# Redesigning a minibinder against a Streptomyces STAS domain

Target, a STAS domain-containing protein from an unclassified Streptomyces: MATSGFLRQALEIGADGSTGRLVLDFSGVIFMDSSGISVLAAARRDAASAGGWIRMASLRAPARRVVEIVGLDTVIPCYPTLSRALLS

Starting binder, 89 residues: MIYLLNNGGILYRIEELPKDPEGKRPLRIVAHGSAETHMLQLTIIVQYPEEVFEEALREIRRLGRPVSEAEAEAILEERRRRIEELLAQ

Predicted complex (target, then binder):
């Protein structure tokens, strides 16, 4: 689906292993499906392999519901705002 | 400010932010969706240790071709107009 392709390409920036620490602001992501969830799970594993972490912020209700149903929020911390994700 | 357009049509707007309290150099990267995903935007804050920052930036620049600020704004304006047309149907 187009959303997972967008996420995969956008997250290539964090894939080089040298960064390790990413905060993703989802305020501009209006929906998400299971393919998008798979992309995020892979990104979390890649960040962990680099010794870093990934955080999600500002999930909208449709995407947040999917994230919560599949339990991704139990392995990727989710914050209501970008500011809160950055301060943690 | 760096603007990159990748082969898939994603426009990246990249700016360096002030160093964080640990001395790392953050980038704010806004990925704007292509013509097919034009309603999607993801903001990524990534933090680099000083010693790897320049190498990391070189790798990021390889993700797409550089475009001017004027070209980037024109692309985004056309995509916004497209959204408005679709919503008006």
């Amino acid at each position: 689906m187009a959303t997972s392709g967008f996420l995969r390409q956008a997250l290539e920036i964090g894939a080089d292993g040298s960064t390790g620490r990413l905060v993703l602001d989802f305020s501009g992501v209006i929906f998400m499906d299971s393919s998008g969830i798979s992309v995020l799970a892979a990104a979390r594993r890649d960040a962990a392999s680099a010794g870093g972490w990934i955080r999600m912020a500002s999930l909208r209700a449709p995407a947040r519901r999917v994230v919560e149903i599949v339990g991704l929020d139990t392995v990727i911390p989710c914050y209501p705002t970008l500011s809160r994700a950055l301060l943690s | 400010m760096i603007y990159l357009l990748n082969n898939g049509g994603i426009l990246y707007r990249i700016e360096e932010l002030p160093k964080d309290p640990e001395g790392k150099r953050p980038l704010r990267i806004v990925a704007h969706g292509s013509a097919e995903t034009h309603m999607l935007q993801l903001t990524i804050i990534v933090q680099y240790p000083e010693e790897v920052f320049e190498e990391a930036l070189r790798e990021i620049r390889r993700l797409g071709r550089p475009v001017s600020e004027a070209e980037a704004e024109a692309i985004l304006e056309e995509r916004r107009r497209r959204i408005e047309e679709l919503l008006a149907q």

The binder's fourth strand paired with the target strand running from R21 to D25. Beside it lay a target helix carrying F6, A10 and I13, with target loops around T19 and I30 at either end. Every structure and outcome here came from prediction, and no binding was measured.

Each round mutated the incumbent, the best design up to that point.

## Round 1: I45V

Binder I45 hydrogen-bonded through its backbone to target V23 and rested against target L86. The binder bearing I45V was predicted to perform like the incumbent, which stayed. Valine kept both contacts, suggesting that isoleucine's extra carbon was dispensable.

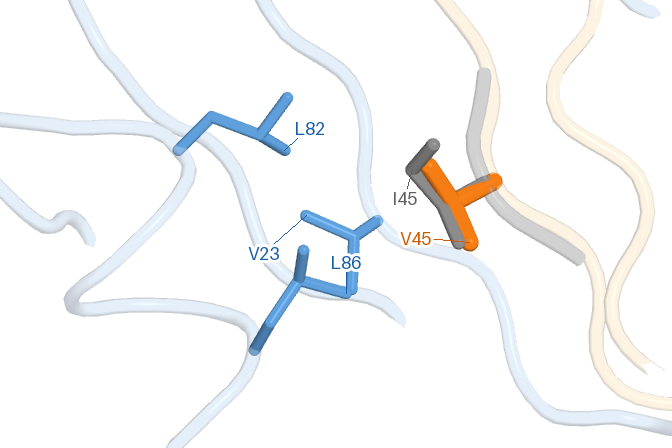
I45V near target V23, L82 and L86, with the old side chain gray, the new one orange and target residues blue. Here and below, any dashes link polar atoms that lie close in one sampled model; the text counts only contacts that most of the models share.

## Round 2: I45N

The same isoleucine, beside target V23 and L86, became asparagine. With I45N, the binder was expected to bind less avidly, and the mutation was dropped. Both contacts survived, but a polar amide probably suited the leucine neighbor, and the strand itself, less well than a branched hydrocarbon.

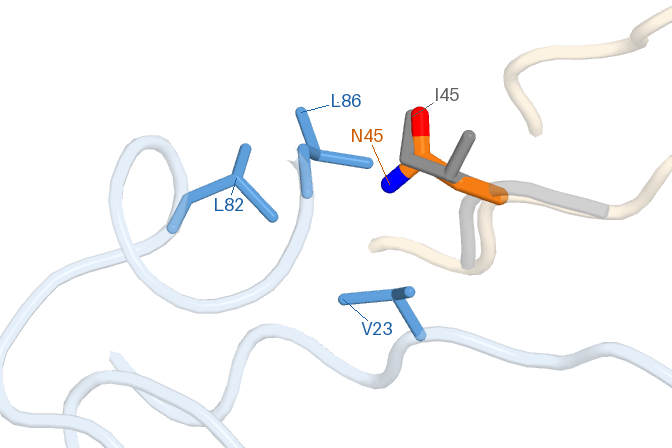
I45N beside target V23, L82 and L86.

## Round 3: L40Y

Binder L40 sat in a loop against target T3 and F6. L40Y was neutral for predicted affinity and was not kept. Tyrosine held F6 and exchanged T3 for target V29, while binder M39 lost target I30, apparently an even trade.

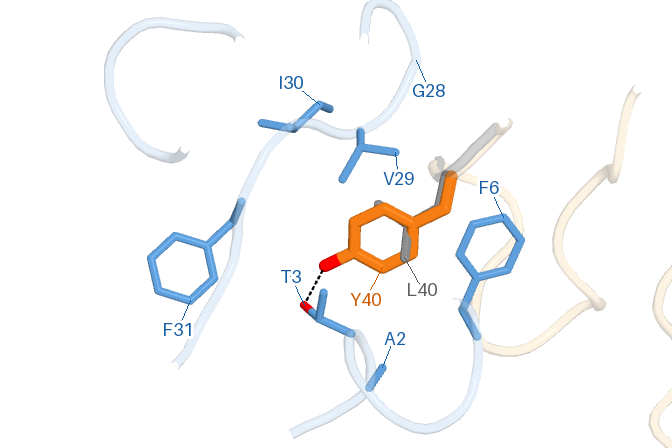
L40Y among target T3, F6, V29 and I30.

## Round 4: I29W+A31Y+Q41Y+Q47K

Binder I29 touched target I13, and binder A31 touched target F6 and A10. Binder Q41 and Q47 made backbone hydrogen bonds to target G28 and R21, respectively.

This variant fell far below the incumbent in the predictions and was discarded. The new W29 and Y31 still reached the helix, but Y41 and K47 switched their hydrogen bonds to target S27 and T19. Binder N6, I10 and Y12 all lost target Q9. The added bulk may have disturbed the fit, though no single mutation could be blamed.

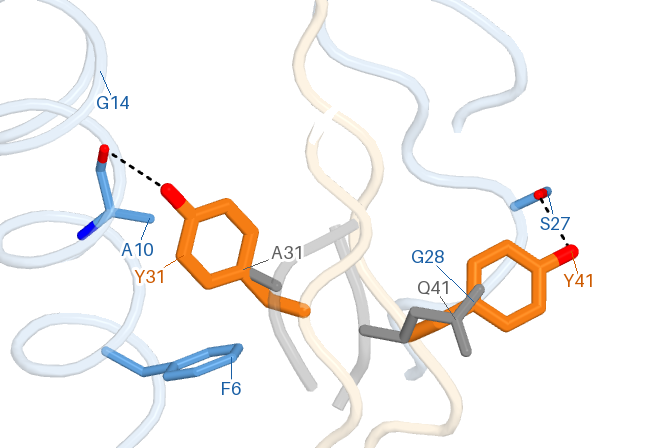
Q41Y and A31Y with target F6, A10, S27 and G28.

## Round 5: G8A+E22L+I29L+V46L

Binder G8 grazed target Q9, and binder E22 formed a salt bridge with target R21. Binder I29 and V46 met target I13 and T19, respectively.

With these mutations, modelled binding was weaker, so the incumbent stood. The salt bridge vanished, binder L46 turned to target I13 and L22, and binder Y12 and A31 lost packing against the helix. That looser packing may have contributed.

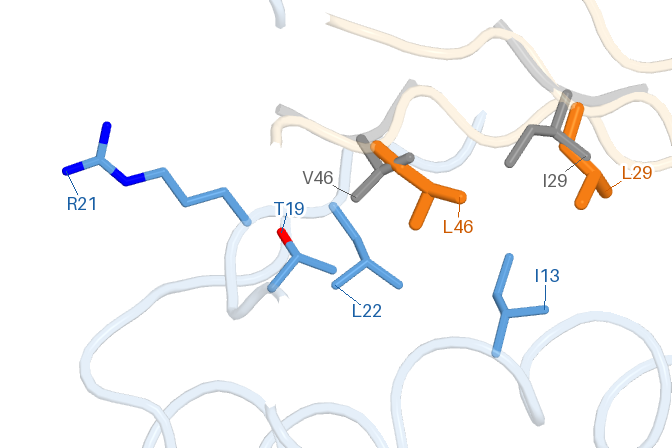
V46L and I29L near target I13, T19, R21 and L22.

## Round 6: N6Y+Q47N+V52I+L63R

Binder N6 hydrogen-bonded to target Q9, and binder Q47 to the backbone of target R21. Binder V52 brushed target S18, while binder L63 leaned on target E12 and I13.

The combination left predicted affinity about level and was set aside. Binder Y6 found target I13, and N47 kept its backbone pairing. Binder R63 formed a salt bridge with target D16, but binder E59 also came near that aspartate, perhaps offsetting the attraction.

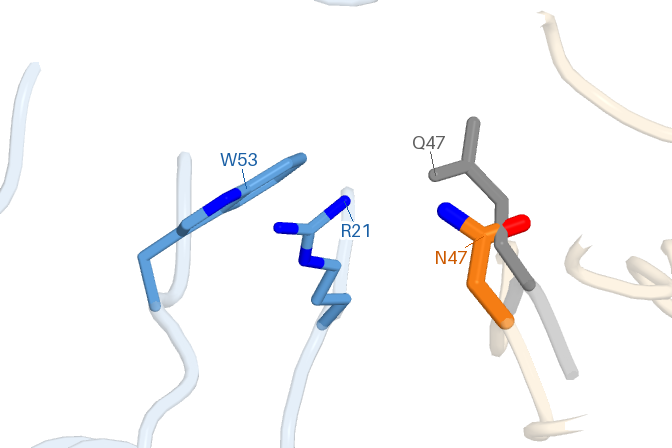
Q47N next to target R21 and W53.

## Round 7: K24W

Binder K24, in a loop, held its positive charge near target R21. The binder bearing K24W was predicted to outperform the incumbent and replaced it. Tryptophan lay against the arginine, probably helping both by removing repulsion and by offering an aromatic face, which arginine often favors.

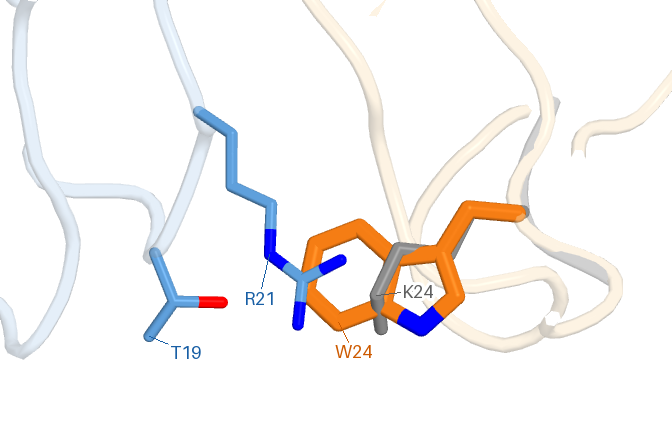
K24W with target T19 and R21.

## Round 8: L40Q

Binder L40 now touched only target F6. With L40Q, the binder was expected to bind more avidly, and it became the incumbent.

Glutamine retained F6, reached target I30 and hydrogen-bonded to the backbone of target I30 and F31. Its amide likely satisfied loop backbone groups in a way that leucine could not and tyrosine had not. Elsewhere, binder D20 gained a salt bridge with target R21, and binder L42 reached target L11.

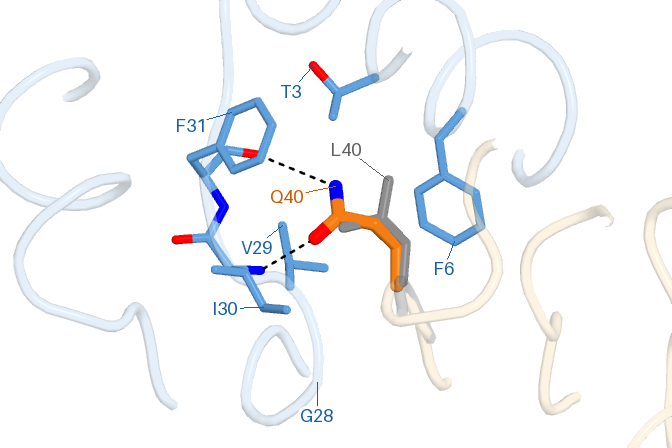
L40Q beside target F6, I30 and F31.

## Round 9: D20M+E22A+A31V+Q41N

Binder D20 and E22 both formed salt bridges with target R21. Binder A31 touched target A10, and binder Q41 paired with the backbone of target G28.

These substitutions were neutral for computed affinity and were not adopted. Binder V31 and N41 preserved their predecessors' contacts, while both salt bridges disappeared. Those charge pairs may have been worth little, unless the other changes compensated.

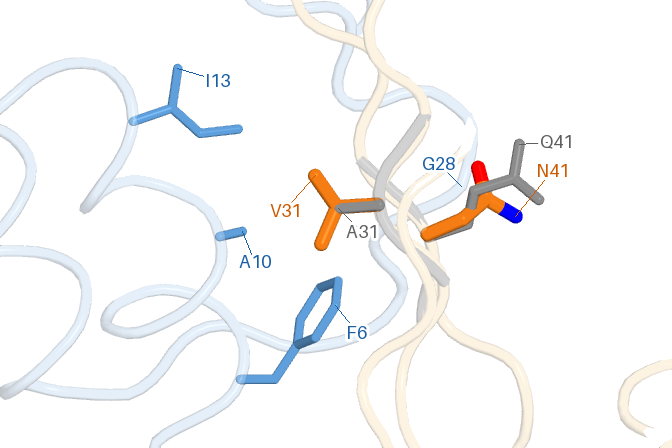
Q41N and A31V near target F6, A10, I13 and G28.

## Round 10: Y12L+H32I+I45V+V46I

Binder Y12 contacted target A10, I13 and the backbone of Q9, while binder H32 skimmed target F6. Binder I45 met target V23 and L86, and binder V46 met target T19.

The variant beat the incumbent in the predictions, and all four mutations were carried forward. Binder L12 kept only target I13, while I32 and V45 changed little. The new I46 settled against target G14, G17 and S18, and binder Y48 gained a hydrogen bond to the G17 backbone. Glycines leave room for a close approach, so better filling here was a plausible explanation, although V46I was never tested alone.

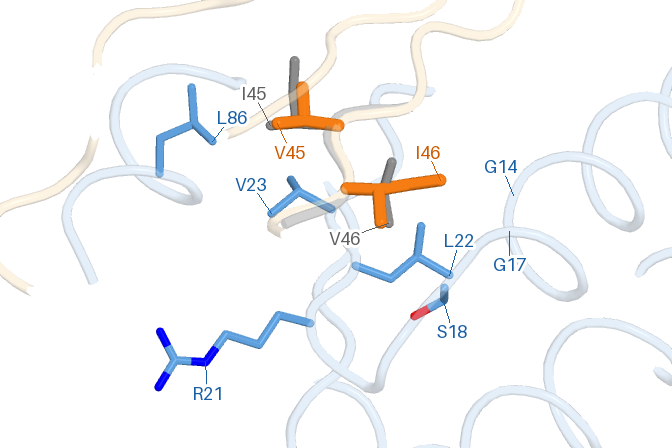
I45V and V46I with target G14, G17, S18, V23 and L86.

## Round 11: D20E+L42A+I44V+I46V

Binder D20 paired with target R21. Binder L42 nestled among target A10, L11, L24, F26 and V29. Binder I44 covered target I13, G14 and L24, and binder I46 covered target G14, G17 and S18.

With this set, modelled binding was far weaker, and the incumbent remained. Binder A42 reached only target F6, V44 and V46 left the glycines, and the salt bridges to R21 were lost. Shrinking three inward-facing side chains together probably left the interface underfilled.

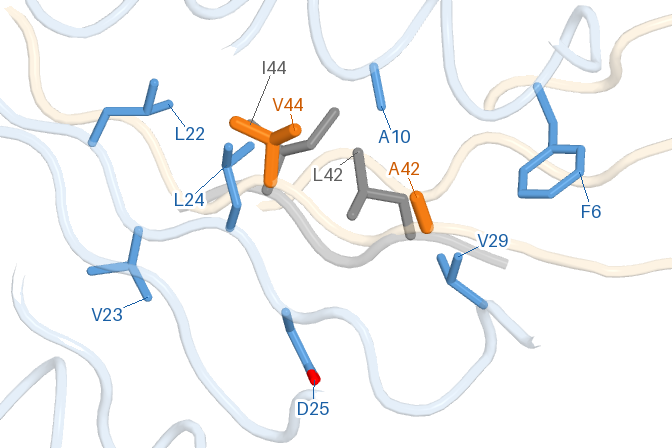
L42A and I44V among target F6, A10, L22 and L24.

## Round 12: L42I

Binder L42, in the hydrophobic pocket around target L11, L24 and F26, became its isomer. L42I sharply reduced predicted affinity and was rejected.

Isoleucine touched only target F6 and F26. Farther along, binder I44 lost target G14, and binder I46 and Y48 lost contacts with target G17. Shape evidently mattered: isoleucine branches nearer the backbone and probably could not reach into the pocket as leucine did.

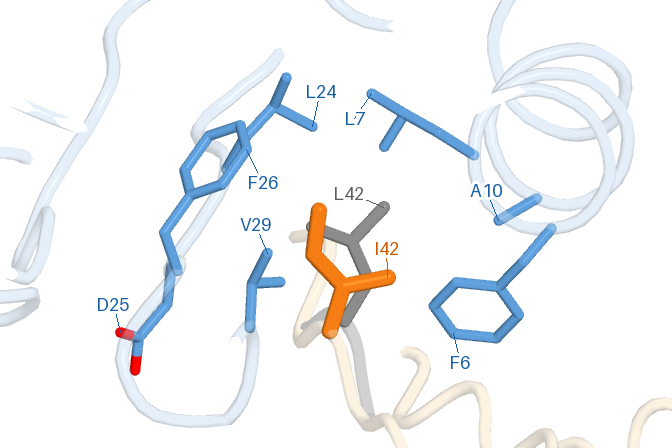
L42I with target F6, A10, L24, F26 and V29.

## Round 13: Q40V+L42R+V45E+Y48F

Binder Q40 bonded to the backbone of target I30 and F31, binder L42 filled the pocket, and binder V45 rested on target L86. Binder Y48 touched target G17 and T19.

This variant was predicted to fare far worse than the incumbent and was abandoned. It could not be placed reliably on the target, so its contacts were unknown. Putting charges at two hydrophobic positions was a likely problem, as was removing hydrogen-bonding groups.

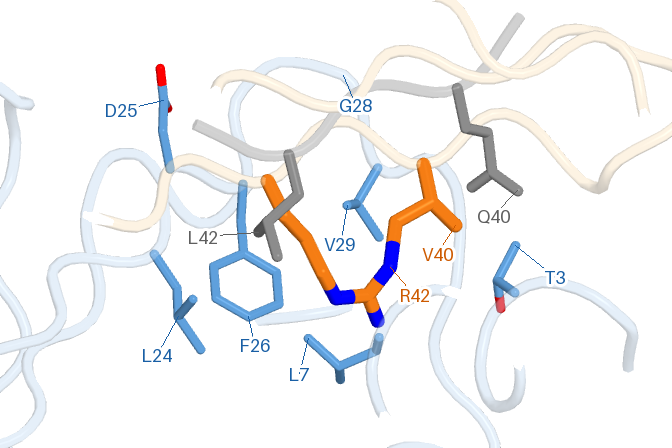
L42R and Q40V, in an uncertain placement, near target L7, L24, F26 and V29.

## Round 14: I32K+Q40V+L42A+I44L

Binder I32 lightly touched target F6, and binder Q40 gripped the target's I30 loop. Binder L42 and I44 lay between the target's helix and strand, both touching its L24.

With these mutations, the binder was expected to bind much less avidly, leaving the incumbent in place. Binder V40 and A42 touched only target F6. Binder L44 spread across target A10, L11, L22 and L24, but that apparently could not offset the lost loop bonds and leucine packing.

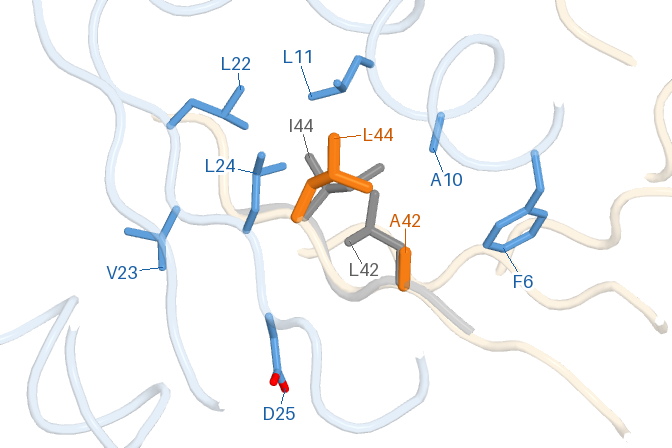
L42A and I44L near target F6, A10, L11, L22 and L24.

## Round 15: E22D+A31G+Q41A+Y48F

Binder E22 paired with target R21, binder A31 touched target F6, and binder Q41 bonded to the backbone of target G28. Binder Y48 touched target T19 and hydrogen-bonded to the G17 backbone.

The combination greatly lowered predicted affinity and was not retained. Binder D22 and A41 kept their interactions, but G31 hardly reached F6, F48 lost G17, and the binder shifted on the target. Losing the tyrosine hydroxyl or placing flexible glycine in a strand could have contributed; the round did not separate them.

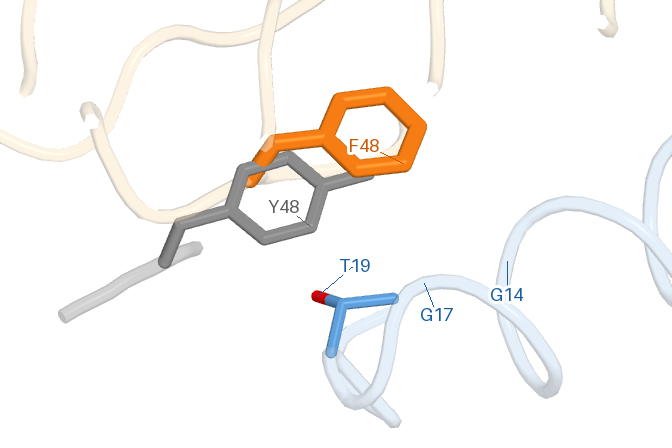
Y48F beside target G14, G17 and T19.

## Round 16: I46M

Binder I46 lay against target G14, G17 and S18. The binder bearing I46M was predicted to match the incumbent, which was kept. Methionine covered the same residues, although binder Y48 lost its packing on G17. This shallow surface seemed to accept more than one shape.

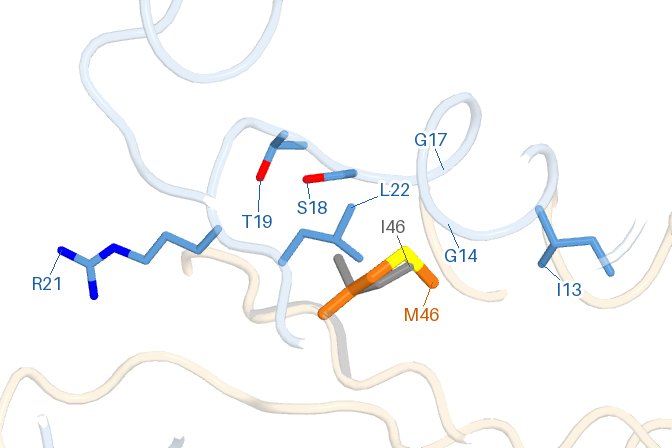
I46M against target G14, G17 and S18.

## The resulting design

The best design was the one from round 10, carrying Y12L+K24W+H32I+L40Q+I45V+V46I. It was predicted to bind far better than the start, with a confidently modelled interface.

Final binder: MIYLLNNGGILLRIEELPKDPEGWRPLRIVAIGSAETHMQQLTIVIQYPEEVFEEALREIRRLGRPVSEAEAEAILEERRRRIEELLAQ

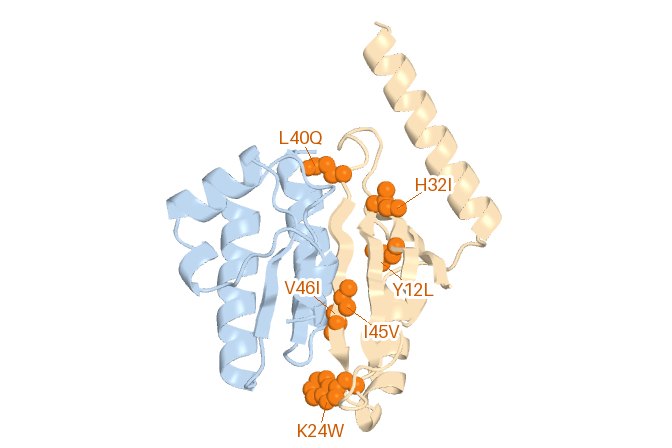
The final complex, with the target pale blue, the binder pale orange and side chains that differ from the start as orange spheres.

## What this target wants

The predictions favored a binder strand paired with target R21, V23, D25 and G28, with hydrophobic side chains facing the target's helix. Leucine at binder 42 was the clearest preference: even isoleucine fared far worse, as did every combination containing alanine or arginine there. Isoleucine at binder 44 packed alongside it. Binder 46 suited isoleucine or methionine over the target's glycines, and binder 45 suited isoleucine or valine, but not asparagine, beside target L86.

At the edges, the predictions favored glutamine at binder 40 for the backbone of target I30 and F31, and tryptophan over lysine at binder 24, facing target R21. Tyrosine at binder 48 looked worth keeping for its bond to target G17, though it was never changed alone. Extra salt bridges showed no clear benefit. The changes to avoid, on this computed evidence, were shrinking or charging the hydrophobic strand positions and adding several bulky residues at once.